Student: The target is the BD-FAE-like domain-containing protein from Paenibacillus sp. Leaf72, with this sequence: MVGISEGVKEFETDFYQDQTSEVKAVVNFYGASDMLQMSKYPSNTDHDAPESPASTLIGAPIQENKEKARLTNPIIYISKDKMLPPFLIMHGDKDDTVPFNQSVLIYEALKETQHDVTFYKVKGAGHGRGF

The starting design is a 66-residue minibinder: RHDYELKDNIARFRAKNGDIYYLQYAPLTPFSSLFFVYSENFKGVSKETLKEIAEVAKEVLEELLQ

How does it sit?

Tutor: The binder strand carrying Phe35 and Val37 makes backbone hydrogen bonds with the target strand running from Lys24 to Phe29. The preceding binder loop reaches target Pro53 and Leu57, while the binder helix lies against target Leu88 and Phe29. All structures and outcomes here are computed, with no experimental confirmation. Each design edits the template, meaning the best binder so far.

Student: Binder Thr29 rests on target Leu57, and binder Leu34 on target Asn28. Is T29L with L34M a predicted gain, loss or neutral for binding?

Tutor: A gain, and it becomes the template. Leu29 meets target Pro74, while Met34 stays on Asn28. A greasier loop residue may suit the proline ring, but either edit could be responsible.

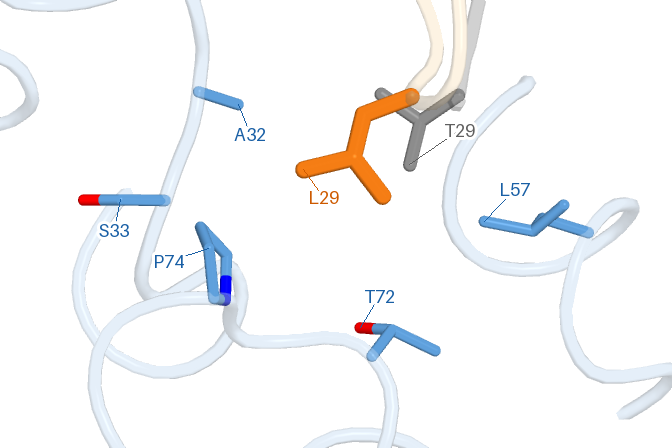
T29L near target Leu57 and Pro74, with the old side chain gray, the new one orange and target residues blue. Only one of the repeated predictions is pictured each time, with dashes for its possible hydrogen bonds; some don't hold up in repeat predictions, and the text doesn't count them.

Student: Binder Leu29 touches target Pro74, and binder Pro30 touches target Pro53 and Leu57. Would you expect L29Q with P30M to loosen the hold?

Tutor: Yes, it loosens in the prediction, so the template stays. Gln29 finds no stable partner and Met30 keeps only Pro53. Binder Phe31 leaves target His47, Thr97 and Val98, suggesting that the rigid proline or its nonpolar neighbor helps position the loop.

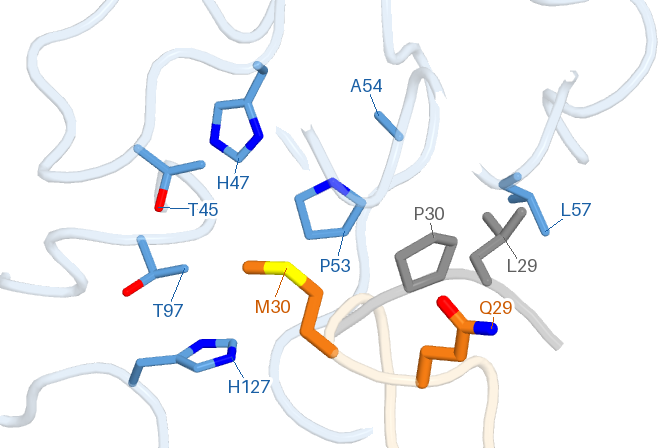
P30M and L29Q near target Pro53 and Leu57.

Student: Binder Phe36 lies against target Val23 and Val26. True or false: F36L would boost predicted affinity.

Tutor: True, predicted affinity goes up, and we keep the edit. Leu36 only grazes target Ala25 and Val26. A smaller side chain may fit more easily between the strands, though the contacts alone don't explain the gain.

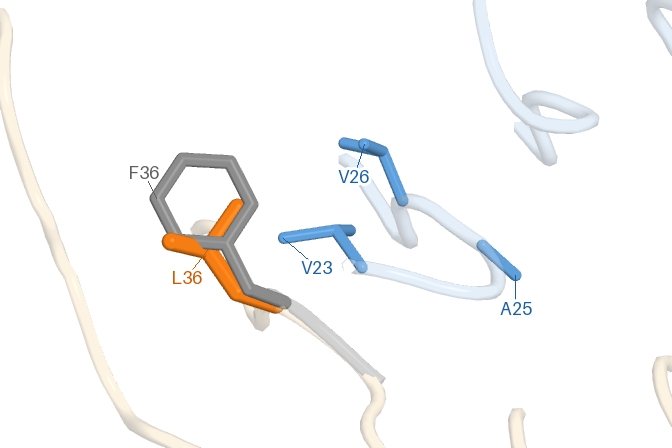
F36L beside target Val23, Ala25 and Val26.

Student: Binder Phe42 brushes target Gln19, Thr20 and Lys24. On the binder helix, Ile53 grazes target Val27, Ala54 touches Leu88, and Lys58 skims Phe29 and Phe131. How would you label F42N, I53V, A54R and K58T together?

Tutor: A predicted gain, and all four carry forward. Asn42 hydrogen-bonds to target Lys24, Arg54 lies along target Met90 and Tyr120, Thr58 meets target Phe131, and Val53 still grazes Val27. A polar partner for the lysine and a longer reach from the helix could both help, but neither is isolated.

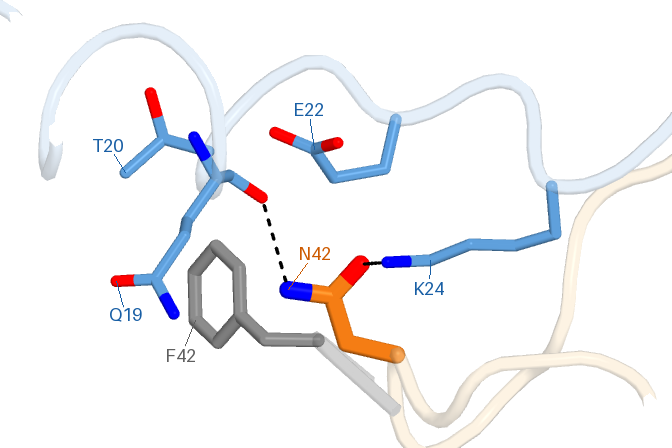
F42N near target Gln19, Thr20 and Lys24.

Student: Binder Phe31 nestles among target His47, Pro53, Thr97, Val98 and His127. Binder Ser33 hydrogen-bonds to target Tyr30 and the Phe29 backbone. Should F31Y with S33V loosen the hold?

Tutor: No, the modelled hold is about the same, and the template stands. Tyr31 adds hydrogen bonds to target His47 and the Ala54 backbone, while Val33 loses the one to Tyr30. These may offset each other, or each may matter little.

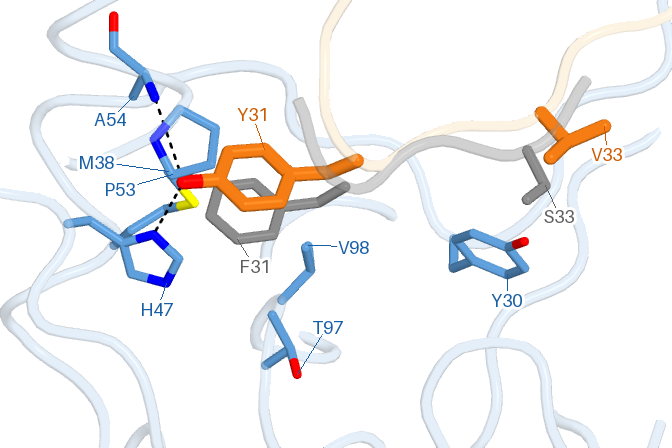
F31Y and S33V with target Tyr30, His47, Pro53 and Ala54.

Student: Binder Phe31 occupies that pocket, binder Phe35 covers target Val27 and Phe29, and binder Lys47 forms a salt bridge with target Asp116. True or false: F31Y, F35L and K47L would raise predicted affinity.

Tutor: False; it falls sharply, so we discard them. Tyr31 stays in the pocket and Leu35 keeps the same partners, but Leu47 cannot make the salt bridge. Since tyrosine was tolerated before, I suspect the lost charge or the smaller side chain at 35.

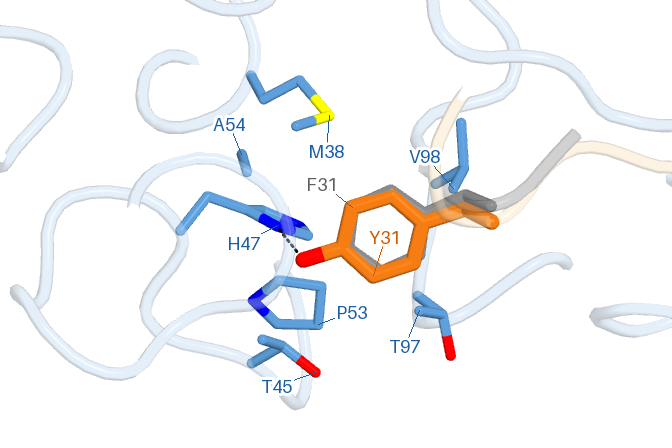
F31Y among target His47, Pro53 and Val98.

Student: Binder Thr49 has no lasting target contact. Is T49V a gain, loss or neutral?

Tutor: Neutral in the prediction, and not kept. Val49 also stays clear of the target, so trading a hydroxyl for a methyl probably matters little here.

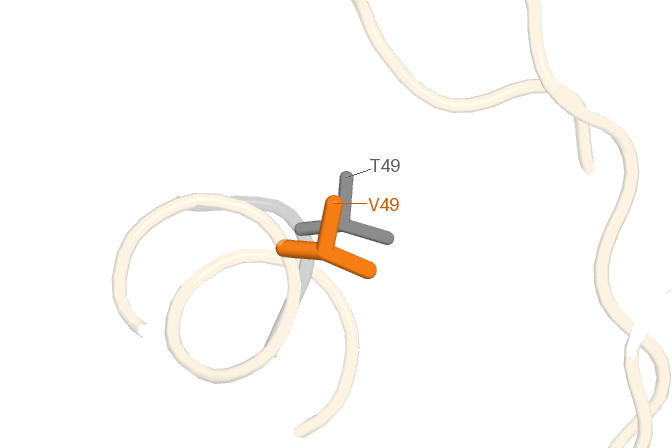
T49V, with no target residue close enough to draw.

Student: Binder Tyr38 rests on target Glu22 and Val23, and binder Val53 grazes target Val27. Would Y38P with V53A weaken the grip?

Tutor: Yes, the predicted grip is far weaker, and both are dropped. Pro38 touches target Lys24, Ala53 loses contact, and the binder shifts, pulling its Phe31 off target His47 and Pro53. Proline lacks a backbone NH and may distort the strand, though V53A could contribute.

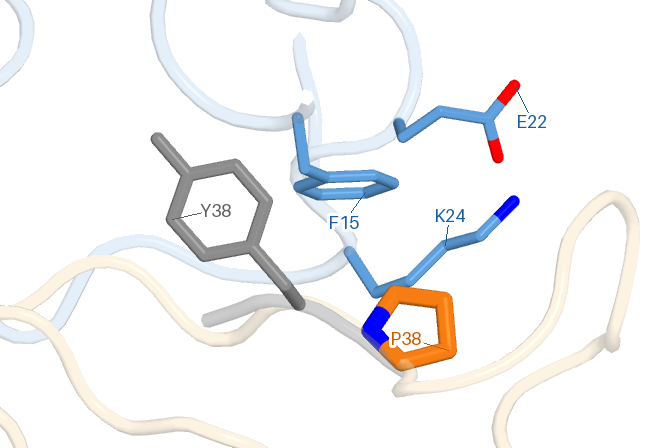
Y38P near target Glu22 and Lys24, with the old binder laid onto the new pose.

Student: Binder Glu62 just reaches target Phe131. True or false: E62K would strengthen binding.

Tutor: False; predicted affinity stays level, as does our template. Lys62 hydrogen-bonds to the backbone of Phe131, but a bond at the interface's edge may be worth little in competition with water.

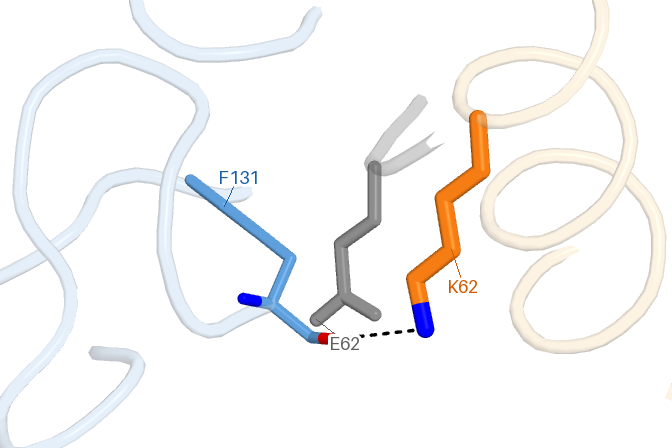
E62K beside target Phe131.

Student: Back to binder Phe31, among target His47, Pro53, Thr97, Val98 and His127. How would you label F31Y alone?

Tutor: Predicted neutral, so phenylalanine stays. Tyr31 hydrogen-bonds to His47 and touches target Met38, but leaves His127. The pocket seems to accept either ring without rewarding the hydroxyl.

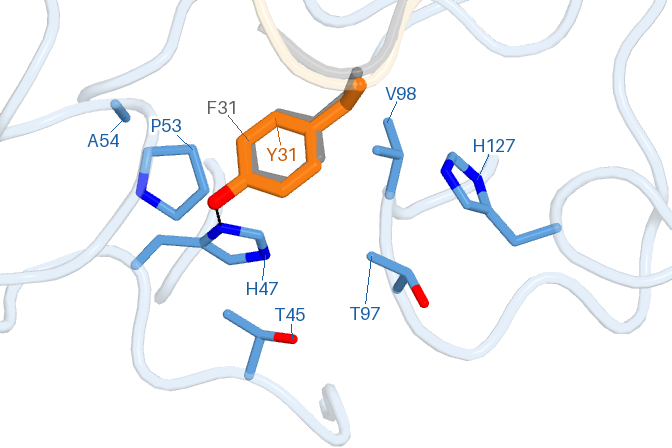
F31Y among target His47, Pro53, Thr97 and Val98.

Student: Binder Pro30 and Phe31 flank target Pro53, binder Ser33 bonds to target Tyr30, and binder Tyr38 meets target Glu22 and Val23. Do you expect P30Y, F31L, S33M and Y38L to loosen the hold?

Tutor: Yes, the computed hold loosens, and none is kept. Tyr30 of the binder misses target Leu57, Leu31 no longer reaches target His47, Thr97 or Val98, and Met33 loses serine's side-chain bond. Leu38 touches target Phe15 and Val23. An underfilled pocket is plausible, but four edits share the blame.

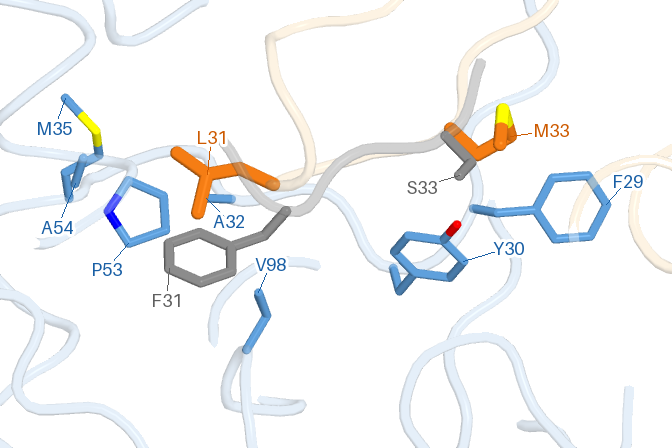
F31L and S33M near target Tyr30, Ala32 and Pro53.

Student: Binder Phe31 fills its pocket, Phe35 covers target Val27 and Phe29, and Tyr38 lies by target Glu22 and Val23. True or false: F31P, F35A and Y38R would improve affinity.

Tutor: False; predicted affinity drops, so the template remains. Pro31 retains only target Val98, and Ala35 only its backbone bond to Val27. Arg38 hydrogen-bonds to the backbone of target Ser21, which apparently cannot offset the lost aromatic packing.

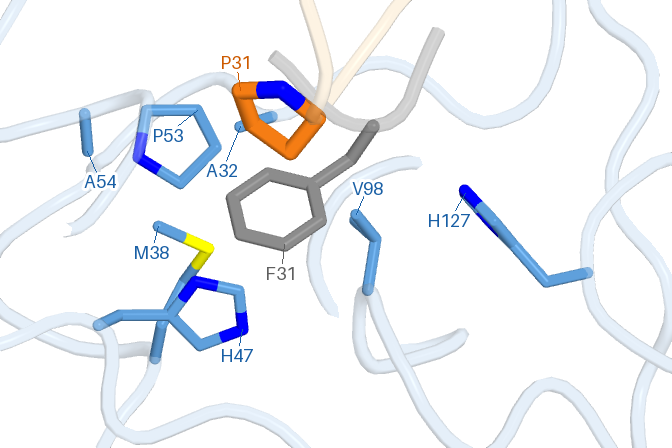
F31P near target His47, Pro53 and Val98.

Student: Besides Phe31 in its pocket, the binder has Ser39 grazing target Lys24, Arg54 on target Met90 and Tyr120, and Leu61 on target Phe29 and Tyr30. Gain, loss or neutral for F31I, S39Y, R54E and L61M?

Tutor: A large predicted loss, and all are dropped. Ile31 leaves the pocket to skim target Gly31 and Ala32, and Glu54 loses Tyr120. Tyr39 leans on Lys24, while Met61 keeps leucine's partners. The empty pocket and the charge reversal are both suspects.

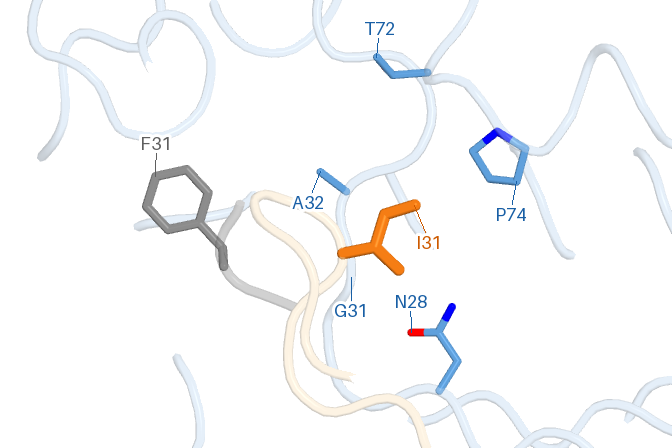
F31I near target Gly31 and Ala32, with the old binder laid onto the new pose.

Student: In this template, binder Leu29 touches target Leu57, and binder Lys43 brushes target Lys24. Would L29M with K43H loosen the hold?

Tutor: No, the predicted hold is essentially unchanged, and we keep the template. Both new residues retain the old contacts, and methionine probably offers much the same nonpolar surface as leucine.

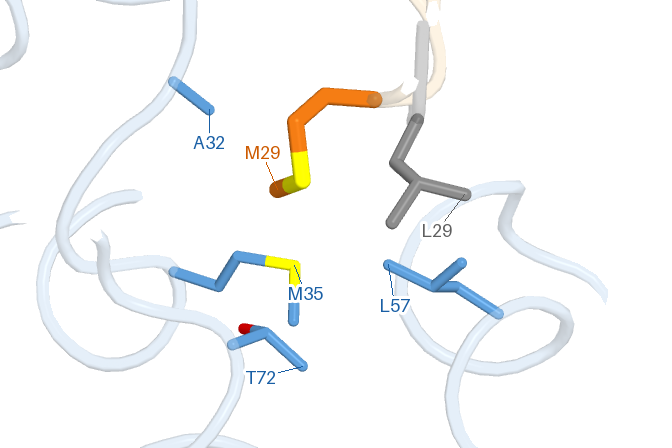
L29M near target Ala32, Met35 and Leu57.

Student: Binder Pro30 touches target Pro53 and Leu57, Phe35 covers target Val27 and Phe29, Lys43 brushes target Lys24, and Leu50 meets target Leu88. True or false: P30Y, F35N, K43R and L50Q would boost affinity.

Tutor: False; the prediction is far worse, and they are discarded. No reliable binding arrangement emerges, so the new contacts are unknown. Polar residues at binder positions 35 and 50 may be costly against nonpolar partners, but no single edit can be blamed.

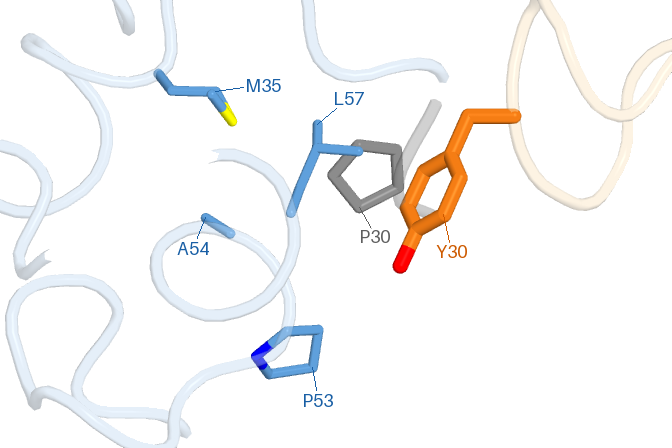
P30Y near target Pro53 and Leu57, with the variant laid onto the earlier pose.

Student: Binder Phe35, Ala57 and Leu61 all press on target Phe29, with Phe35 also on target Val27 and Leu61 on target Tyr30. How would you label F35A, A57S and L61I?

Tutor: A predicted loss, so the template holds. Ala35 keeps only its backbone bond, Ser57 stays on Phe29, Ile61 loses Tyr30, and the binder shifts. Thinning this hydrophobic cluster probably leaves it less well seated.

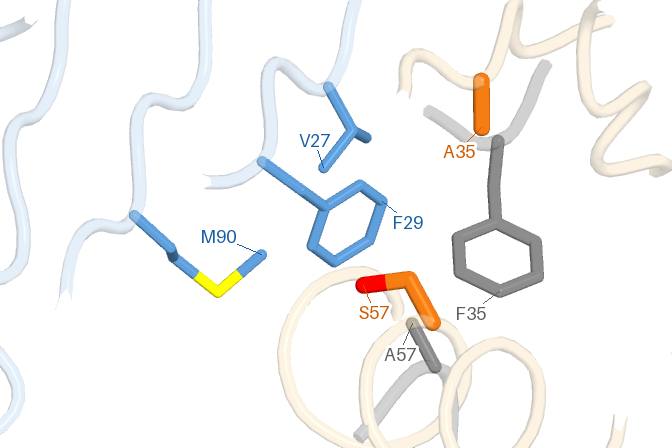
F35A and A57S beside target Val27, Phe29 and Met90.

Student: Binder Ser33 hydrogen-bonds to target Tyr30 and the Phe29 backbone. Would you expect S33P to weaken the hold?

Tutor: No, the modelled hold barely changes, and the edit isn't adopted. Pro33 keeps the backbone bond and lies against both target rings, perhaps making up for the lost hydroxyl.

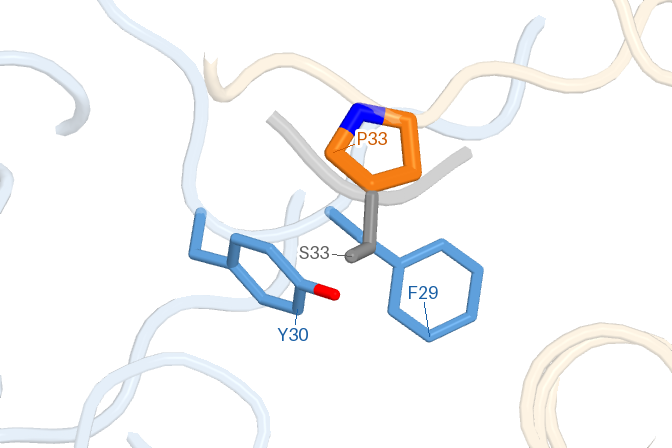
S33P against target Phe29 and Tyr30.

Student: Binder Tyr25 has no stable target contact, Ser33 bonds to target Phe29 and Tyr30, and Glu62 grazes target Phe131. True or false: Y25F, S33P and E62K would raise affinity.

Tutor: True, predicted affinity rises, and this becomes the template. Pro33 lies against both rings, Lys62 only grazes Phe131, and Phe25 stays off the target. Binder Ser32 gains a hydrogen bond to the backbone of target Ala32. S33P and E62K were each neutral alone, so the gain may come indirectly from Y25F or from the combination.

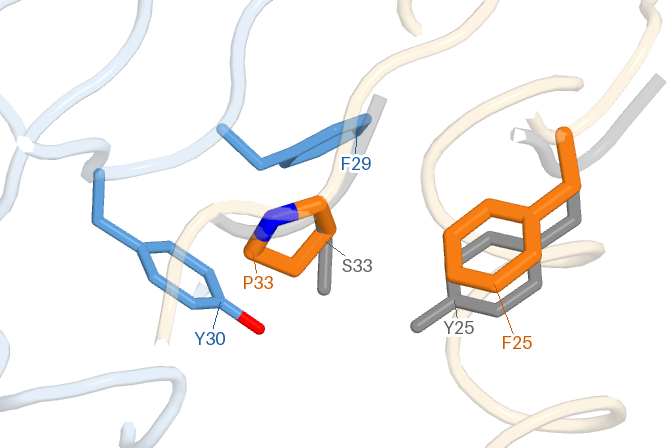
S33P and Y25F, with target Phe29 and Tyr30.

Student: Binder Val37 sits on target Ala25 and makes backbone bonds with it and Lys24. Is V37E a gain, loss or neutral?

Tutor: A large predicted loss, with no trustworthy placement of the binder, so valine stays. Valine favors strands and suits a nonpolar contact, whereas glutamate probably forces a charge into the paired strands.

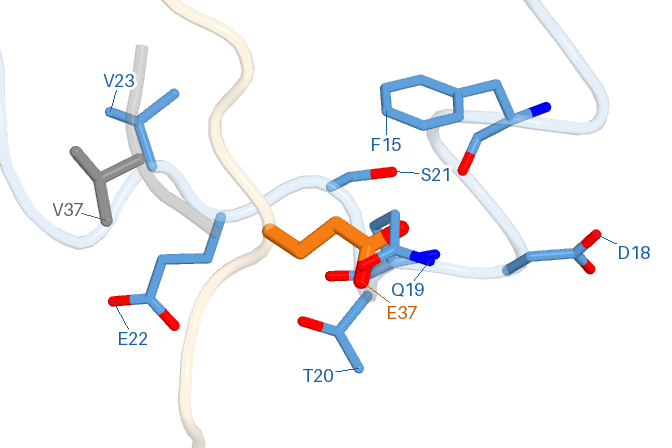
V37E near target Gln19, Glu22 and Val23, with the variant laid onto the earlier pose.

Student: Which design is best overall?

Tutor: The one carrying Y25F, T29L, S33P, L34M, F36L, F42N, I53V, A54R, K58T and E62K. It has a confidently modelled interface and is predicted to bind far better than the start: RHDYELKDNIARFRAKNGDIYYLQFAPLLPFSPMFLVYSENNKGVSKETLKEVREVATEVLKELLQ

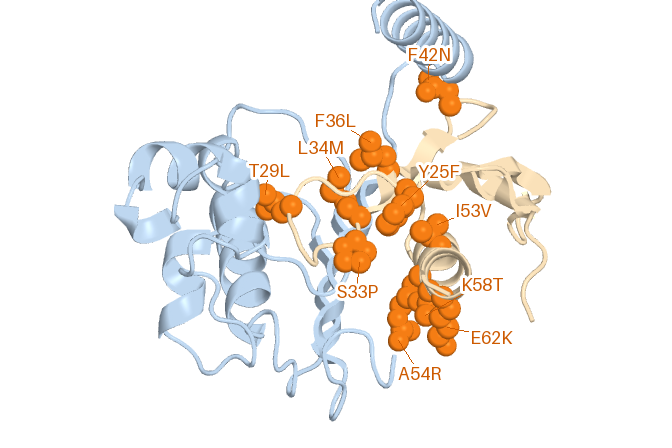
The whole final complex, with the target pale blue, the binder pale orange and changed side chains as orange spheres.

Student: So what does this target want from a binder?

Tutor: The predictions favor a strand that pairs with the target's Lys24 to Phe29 stretch, with binder Phe35 over target Val27 and Phe29, leucine at 36 and valine at 37. They favor phenylalanine or tyrosine at binder position 31, in the pocket formed by target His47, Pro53, Thr97 and Val98, preceded by a nonpolar residue and a proline. On the binder helix, Leu50 and Arg54 cover target Leu88, Met90 and Tyr120, while Ala57 and Leu61 surround target Phe29. Binder Asn42 gives target Lys24 a polar partner.

The clearest thing to avoid is glutamate at binder position 37. Losing the ring at 31 or 35, replacing Pro30, or putting proline at 38 also accompanies weaker predicted binding, though always alongside other edits. An extra hydrogen bond by itself, as from binder Tyr31 or Lys62, brings no clear predicted gain.